# Tuning a minibinder against an isopropylmalate dehydrogenase-like protein

The surface this binder covers is a largely nonpolar patch of helices, bordered by a short strand and loops that carry several charged side chains. It belongs to an isopropylmalate dehydrogenase-like domain-containing protein, of which the sequence here may be a single domain.

Target sequence: MPEGLRALETAGRKVGDIDFWVVRENSEGEYSSIGGRMYAGTEREVVTQQSVFSRQGVDRILKYAFELAMKRPKKHVTSATKSNGITITMLYWDERVKAMAALYPEVRVDQYHIDILCAHFIMNPDRFDVVVGSNLFGDILSDLGPAATGTIGIAPSANMNPEKKFPSLFEPVHGSAPDIYGRKIANPIGQIWAGAMMLDHLGCPDAGAAIVKAIETVLQEGPKTPDLGGKAGTSDLGKAVAEAI

Starting minibinder, 71 residues: VVFDDDDEDDRRRLRRLLRRRGPVETVRAVIFTMADVAEYDGDDDGVTMYQLLLYYFEHGRDALRRRLRRR

The predicted pose of the binder on its target:
Amino acid sequence: MPEGLRALETAGRKVGDIDFWVVRENSEGEYSSIGGRMYAGTEREVVTQQSVFSRQGVDRILKYAFELAMKRPKKHVTSATKSNGITITMLYWDERVKAMAALYPEVRVDQYHIDILCAHFIMNPDRFDVVVGSNLFGDILSDLGPAATGTIGIAPSANMNPEKKFPSLFEPVHGSAPDIYGRKIANPIGQIWAGAMMLDHLGCPDAGAAIVKAIETVLQEGPKTPDLGGKAGTSDLGKAVAEAI
Amino acid sequence: VVFDDDDEDDRRRLRRLLRRRGPVETVRAVIFTMADVAEYDGDDDGVTMYQLLLYYFEHGRDALRRRLRRR
């Protein structure tokens, strides 16, 4: 773990300097079940798997990302794409981003191909506000963001179905670091933040907002788990959040 | 452990329960459940967060912690 933490050192960065969301489409895209295997077990074996992007699915997650950005001070959406090589589905993705951006003129919009975007997550993570991507690209970025920023266990990742017609998956970003005996001590902030997003989804937005505010208080003034440079246990940090309500 | 909207019955039960419990009790239940999941979570048995919160409200935090540790 120490070597992994060294790769995350971004010299002089503070809690709050890096504050962004990865918004992932989690119902379609690259993880389709469409495809097949022909000539299995022979030298002529061929395997295919199709990426599927529906207008409804793409517009749904883009609308969520832009609406989220509207609630944030920076009002900035970054689209993850690869339209220079994936010229059917990613050009369509780019088309829908442009269409959505026209509906939210206050939102600044840019895009990066996924390979260079990953480099920017490492080199320039403070530039981002809301980053939206397909199922696969969102999956990659939601793991990379916390690892690159040294805030593992703080930055939430949400896979949202904002119209509530389809399943939603709230996945906290786990943060952990060994104690002095090599046992991992989890930072519960990511999980608690996922709970706040769940409350908003269930129609309890004031309760969700209270939790987020309590998290911010604890991050500034409270006990810290080892991944945050302290010696507190998981339960100590959770209790502090509860007491900051 | 994941949040999953596929279980419509559990979501409806939890939403109804949360409306009766008031905001302070709701916030504390969520915070403690999520912290306990973070501390003990290594499972892959498909239990949803809705089910864990329902368990918390029915049986209390100590029972939830014992359930989580049996993994």

The binder's second helix lies across the patch, with its first and third helices and its N-terminal loop alongside. Each trial makes one mutation in the running best, which at first is the starting design. All structures and outcomes here come from computation, not from experiments.

## Trial 1: Y50A

Binder Y50, in the third helix, rests against target M198 and L202. According to the prediction, Y50A makes the binder no better or worse at holding the target. Alanine has no lasting contact, while binder E39 picks up target K184. Other binder residues also cover M198 and L202, which may make the ring dispensable. The starting design stays.

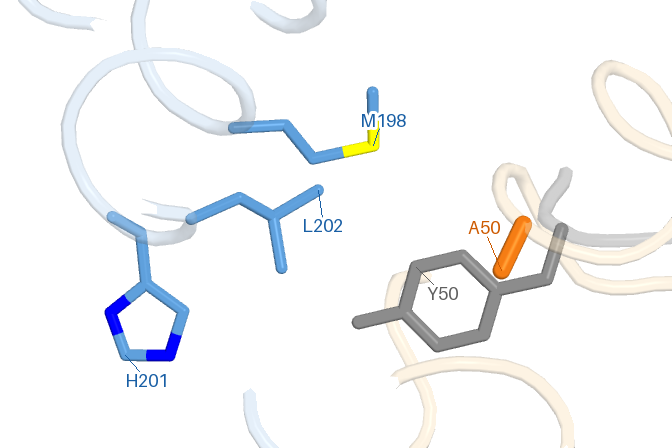
Y50A beside target M198, H201 and L202, with the old side chain gray, the new one orange and target residues blue. In every panel, a dashed line is a polar contact in that particular model; some don't hold up in repeat predictions, and the text doesn't count them.

## Trial 2: A35I

Binder A35, in the second helix, only grazes target P188, I192, T234 and G238. In the A35I variant, the predicted bond with the target is far weaker than in the running best. The binder can no longer be placed reliably. The space around alanine is probably too tight for a branched side chain, and A35 is kept.

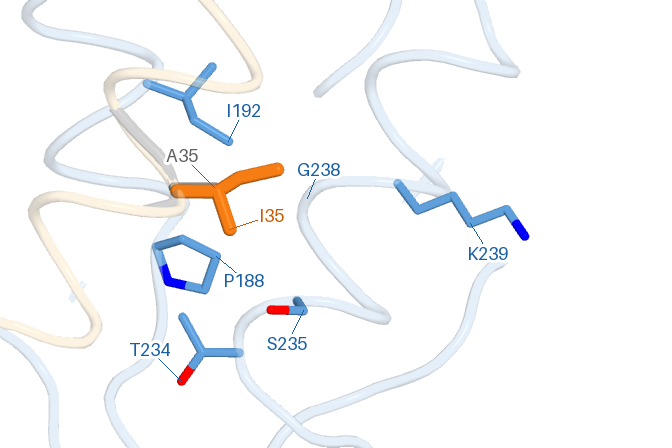
A35I laid onto the earlier design's pose, among target P188, I192, T234 and G238.

## Trial 3: V27A

Earlier in the same helix, binder V27 meets target A207, I211 and I245. As long as V27A is included, the binder is expected to outbind the running best. Alanine keeps I211 and I245, and the pose shifts: binder P23 reaches target D206 and A207, and binder V24 reaches I245. The smaller side chain seems to let this end of the helix settle closer. V27A is carried forward.

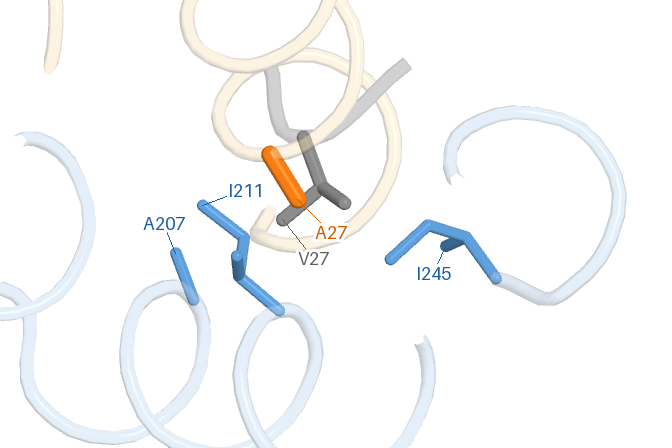
V27A with target A207, I211 and I245.

## Trial 4: T26M

Next door, binder T26 lies against target L199 and A207. What T26M does to predicted binding is weaken it. Methionine retains only L199, while binder P23 loses target D206 and binder A27 loses target I245. The longer chain may prop up the helix end that has just settled. Threonine stays.

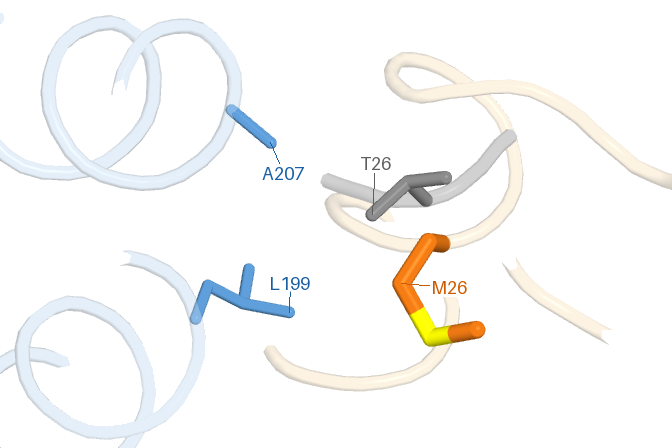
T26M with target L199 and A207.

## Trial 5: L53V

Binder L53, in the third helix, leans on target M198. According to the prediction, L53V makes the binder better at holding the target. Valine only brushes M198, but binder L14, from the first helix, now reaches it. Shortening one side chain may let its neighbors fit better around the methionine. L53V joins V27A in the running best.

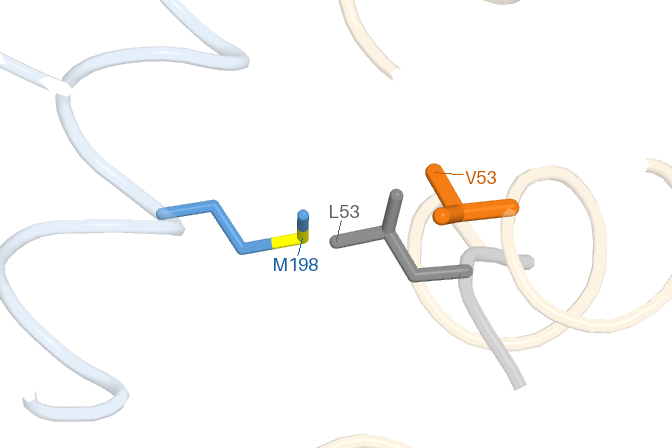
L53V beside target M198.

## Trial 6: I31V

Binder I31, midway along the second helix, nestles among target I192, I211, V241, A242 and I245. In the I31V variant, the modelled bond with the target is about as strong as in the running best. Valine, one carbon smaller, gives up I245 but holds the rest, which apparently suffices in this nonpolar pocket. I31 is retained.

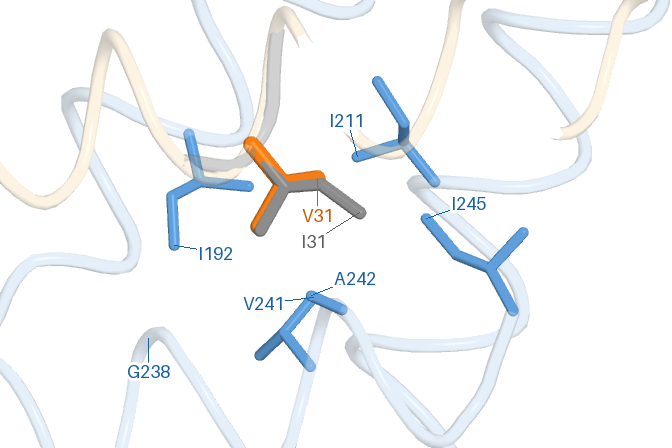
I31V, with the old binder laid onto the new pose, among target I192, I211, V241, A242 and I245.

## Trial 7: M49Y

From the third helix, binder M49 covers target A194, G195 and M198. As long as M49Y is included, the binder is predicted to underperform the running best. Tyrosine trades those contacts for a hydrogen bond to target Q191, and the pose moves. Binder V30 and M34 gain target M198 and G195, respectively, but binder L14, E39 and D41 lose target M198, K184 and Y181. A rigid ring probably follows this surface less well than flexible methionine, which stays.

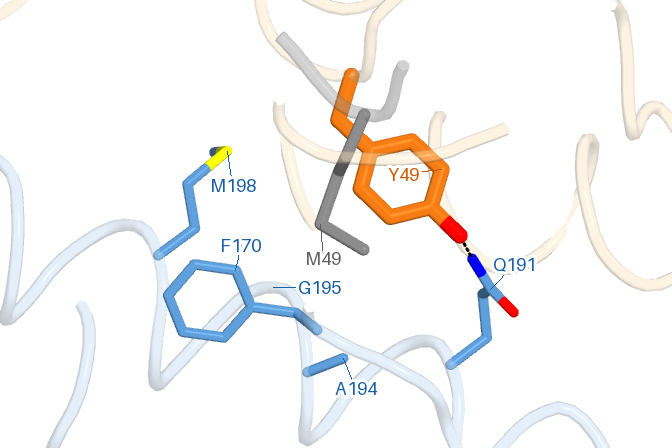
M49Y with target F170, Q191, A194, G195 and M198.

## Trial 8: P23R

Binder P23, at the start of the second helix, touches target D206 and A207. What P23R does to computed binding is leave it about as is. Arginine meets the same residues, while binder R28 slips off target I245. No salt bridge to D206 appears, so a nearby opposite charge is no guarantee of pairing. Proline is kept.

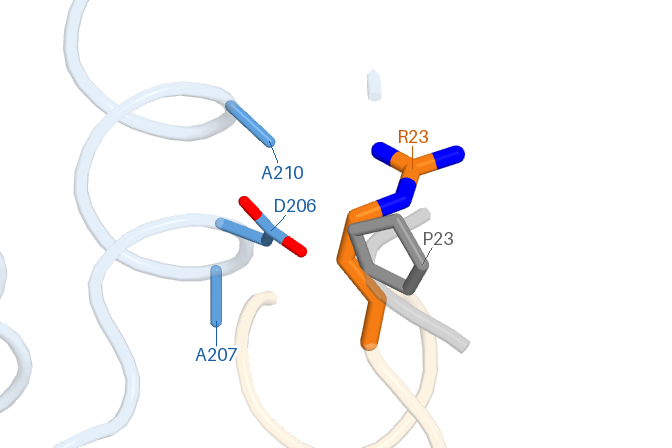
P23R near target D206, A207 and A210.

## Trial 9: R28Q

Binder R28, also in the second helix, hydrogen-bonds to the backbone of target A242 and lies against I245. According to the prediction, R28Q leaves the binder's hold on the target about the same. Glutamine preserves both interactions, suggesting that they do not need a positive charge. The running best is unchanged.

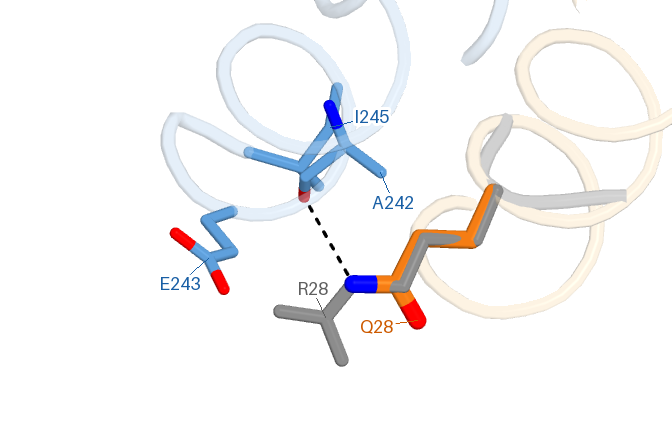
R28Q with target A242, E243 and I245.

## Trial 10: A27L

Binder A27, introduced earlier, sits against target I211 and I245. In the A27L variant, the predicted bond with the target is much weaker than in the running best. Leucine adds target A207, and new contacts form elsewhere, including a hydrogen bond from binder D5 to target H201. However, binder P23 leaves target D206 and A207, and binder T26 leaves target L199. The bulk likely wedges the start of the helix away, so alanine stays.

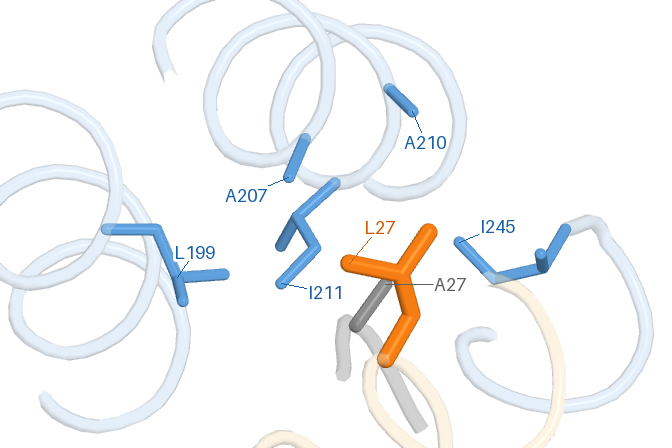
A27L among target L199, A207, I211 and I245.

## Trial 11: V1L

At the tip of the N-terminal loop, binder V1 makes only glancing contact with target F170. With V1L included, the binder is expected to track the running best closely. Leucine finds no stable partner, so this terminus probably contributes little. The mutation is not adopted.

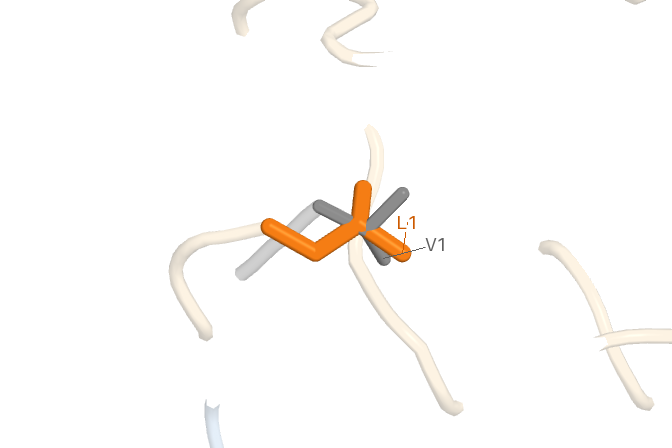
V1L, with no target residue near enough to be drawn.

## Trial 12: A27E

This mutation puts glutamate in place of binder A27, next to target I211 and I245. What A27E does to predicted binding is weaken it severely. No trustworthy pose emerges, so the new contacts are unknown. Glutamate is both larger and charged, and burying it against isoleucines would plausibly cost its hydration with nothing in return. A27 remains.

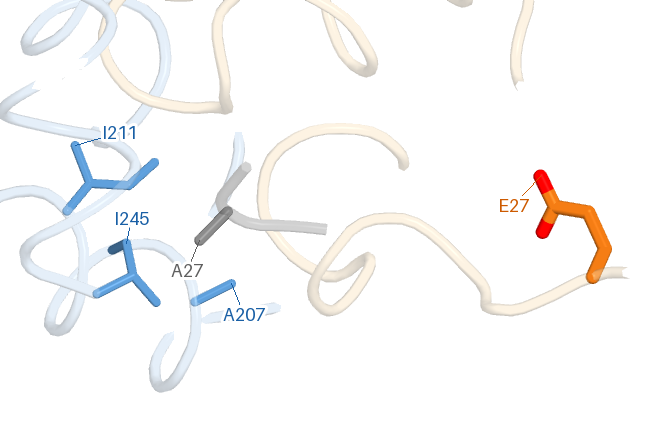
A27E laid onto the earlier design's pose, beside target A207, I211 and I245.

## Trial 13: E39L

Near the far end of the second helix, binder E39 touches target K184 and T234. According to the prediction, E39L makes the binder neither better nor worse at holding the target. Leucine touches the same pair, which suggests that the negative charge adds little despite the nearby lysine. E39 is kept.

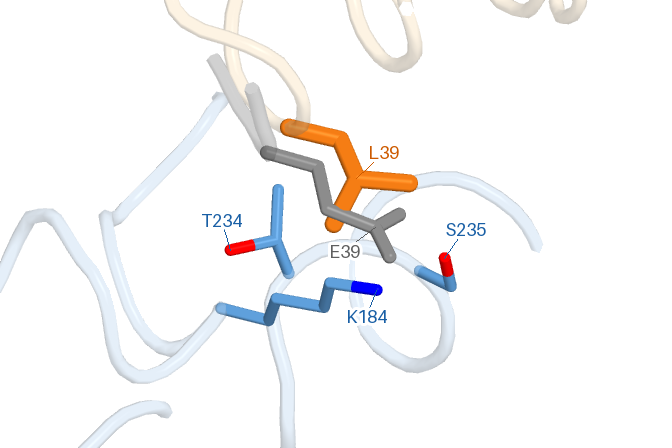
E39L with target K184, T234 and S235.

## Trial 14: F3V

Binder F3, in the N-terminal loop, sets its ring against target F170 and M198. In the F3V variant, the computed bond with the target is roughly as strong as in the running best. Valine makes no persistent contact, and the contacts do not explain why that loss is tolerated. The running best keeps F3.

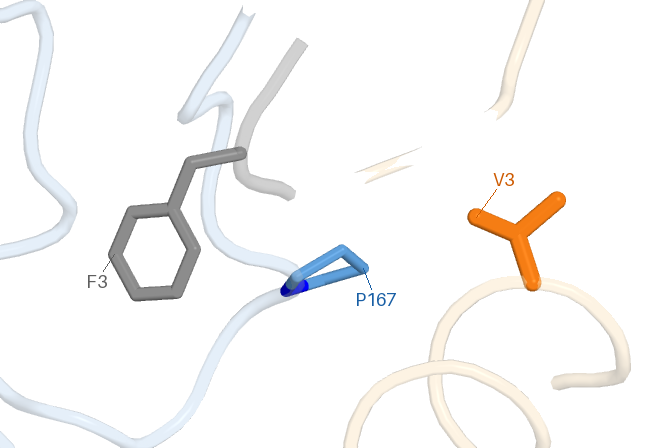
F3V, with the old binder laid onto the new pose, near target P167.

## Trial 15: A38G

Binder A38, late in the second helix, fits against target P188 and Q191. As long as A38G is included, the binder is predicted to fall short of the running best. Glycine loses P188 and merely skims target A186, Q191 and T234, while binder D41 parts from target Y181. Removing the methyl group probably leaves a gap and may also loosen the helix. Alanine stays.

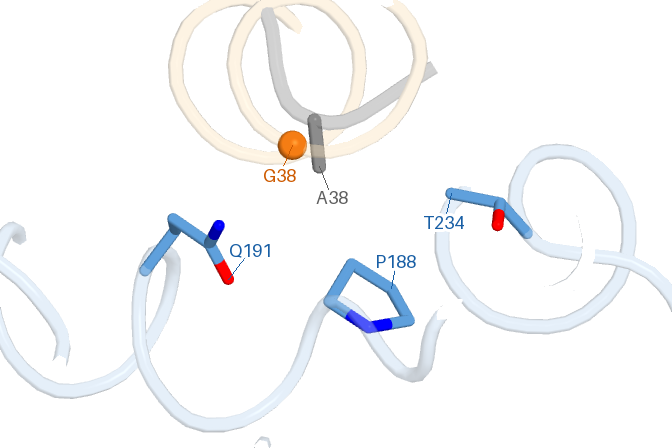
A38G with target P188, Q191 and T234.

## The final design

The best design overall is V27A/L53V, predicted to bind far better than the starting design.

Final sequence: VVFDDDDEDDRRRLRRLLRRRGPVETARAVIFTMADVAEYDGDDDGVTMYQLVLYYFEHGRDALRRRLRRR

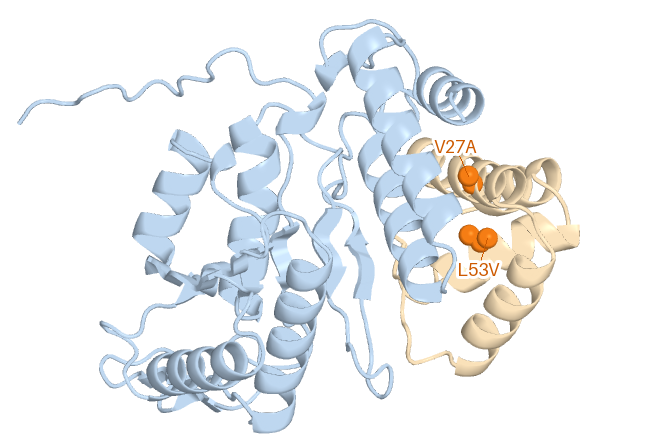
The whole final complex, with the target pale blue, the binder pale orange and the V27A/L53V side chains as orange spheres.

## What this target wants from a binder

The predictions favor a close-fitting nonpolar face on the binder's second helix. Binder V30, I31 and M34 cover the area around target I192, G195, L199 and I211. Of these, only position 31 is tested, and valine serves about as well as isoleucine.

Around that core, the predictions favor small side chains: alanine at binder positions 27, 35 and 38, and threonine over methionine at 26. Avoid bulk or negative charge at 27, a large branched residue at 35, and glycine at 38.

Near target M198, they favor flexible methionine over tyrosine at binder position 49, and valine over leucine at 53. The mutations tried at binder positions 1, 3, 23, 28, 39 and 50 make little difference. On this surface, the predicted gains come from trimming side chains, apparently so that their neighbors can reach the target.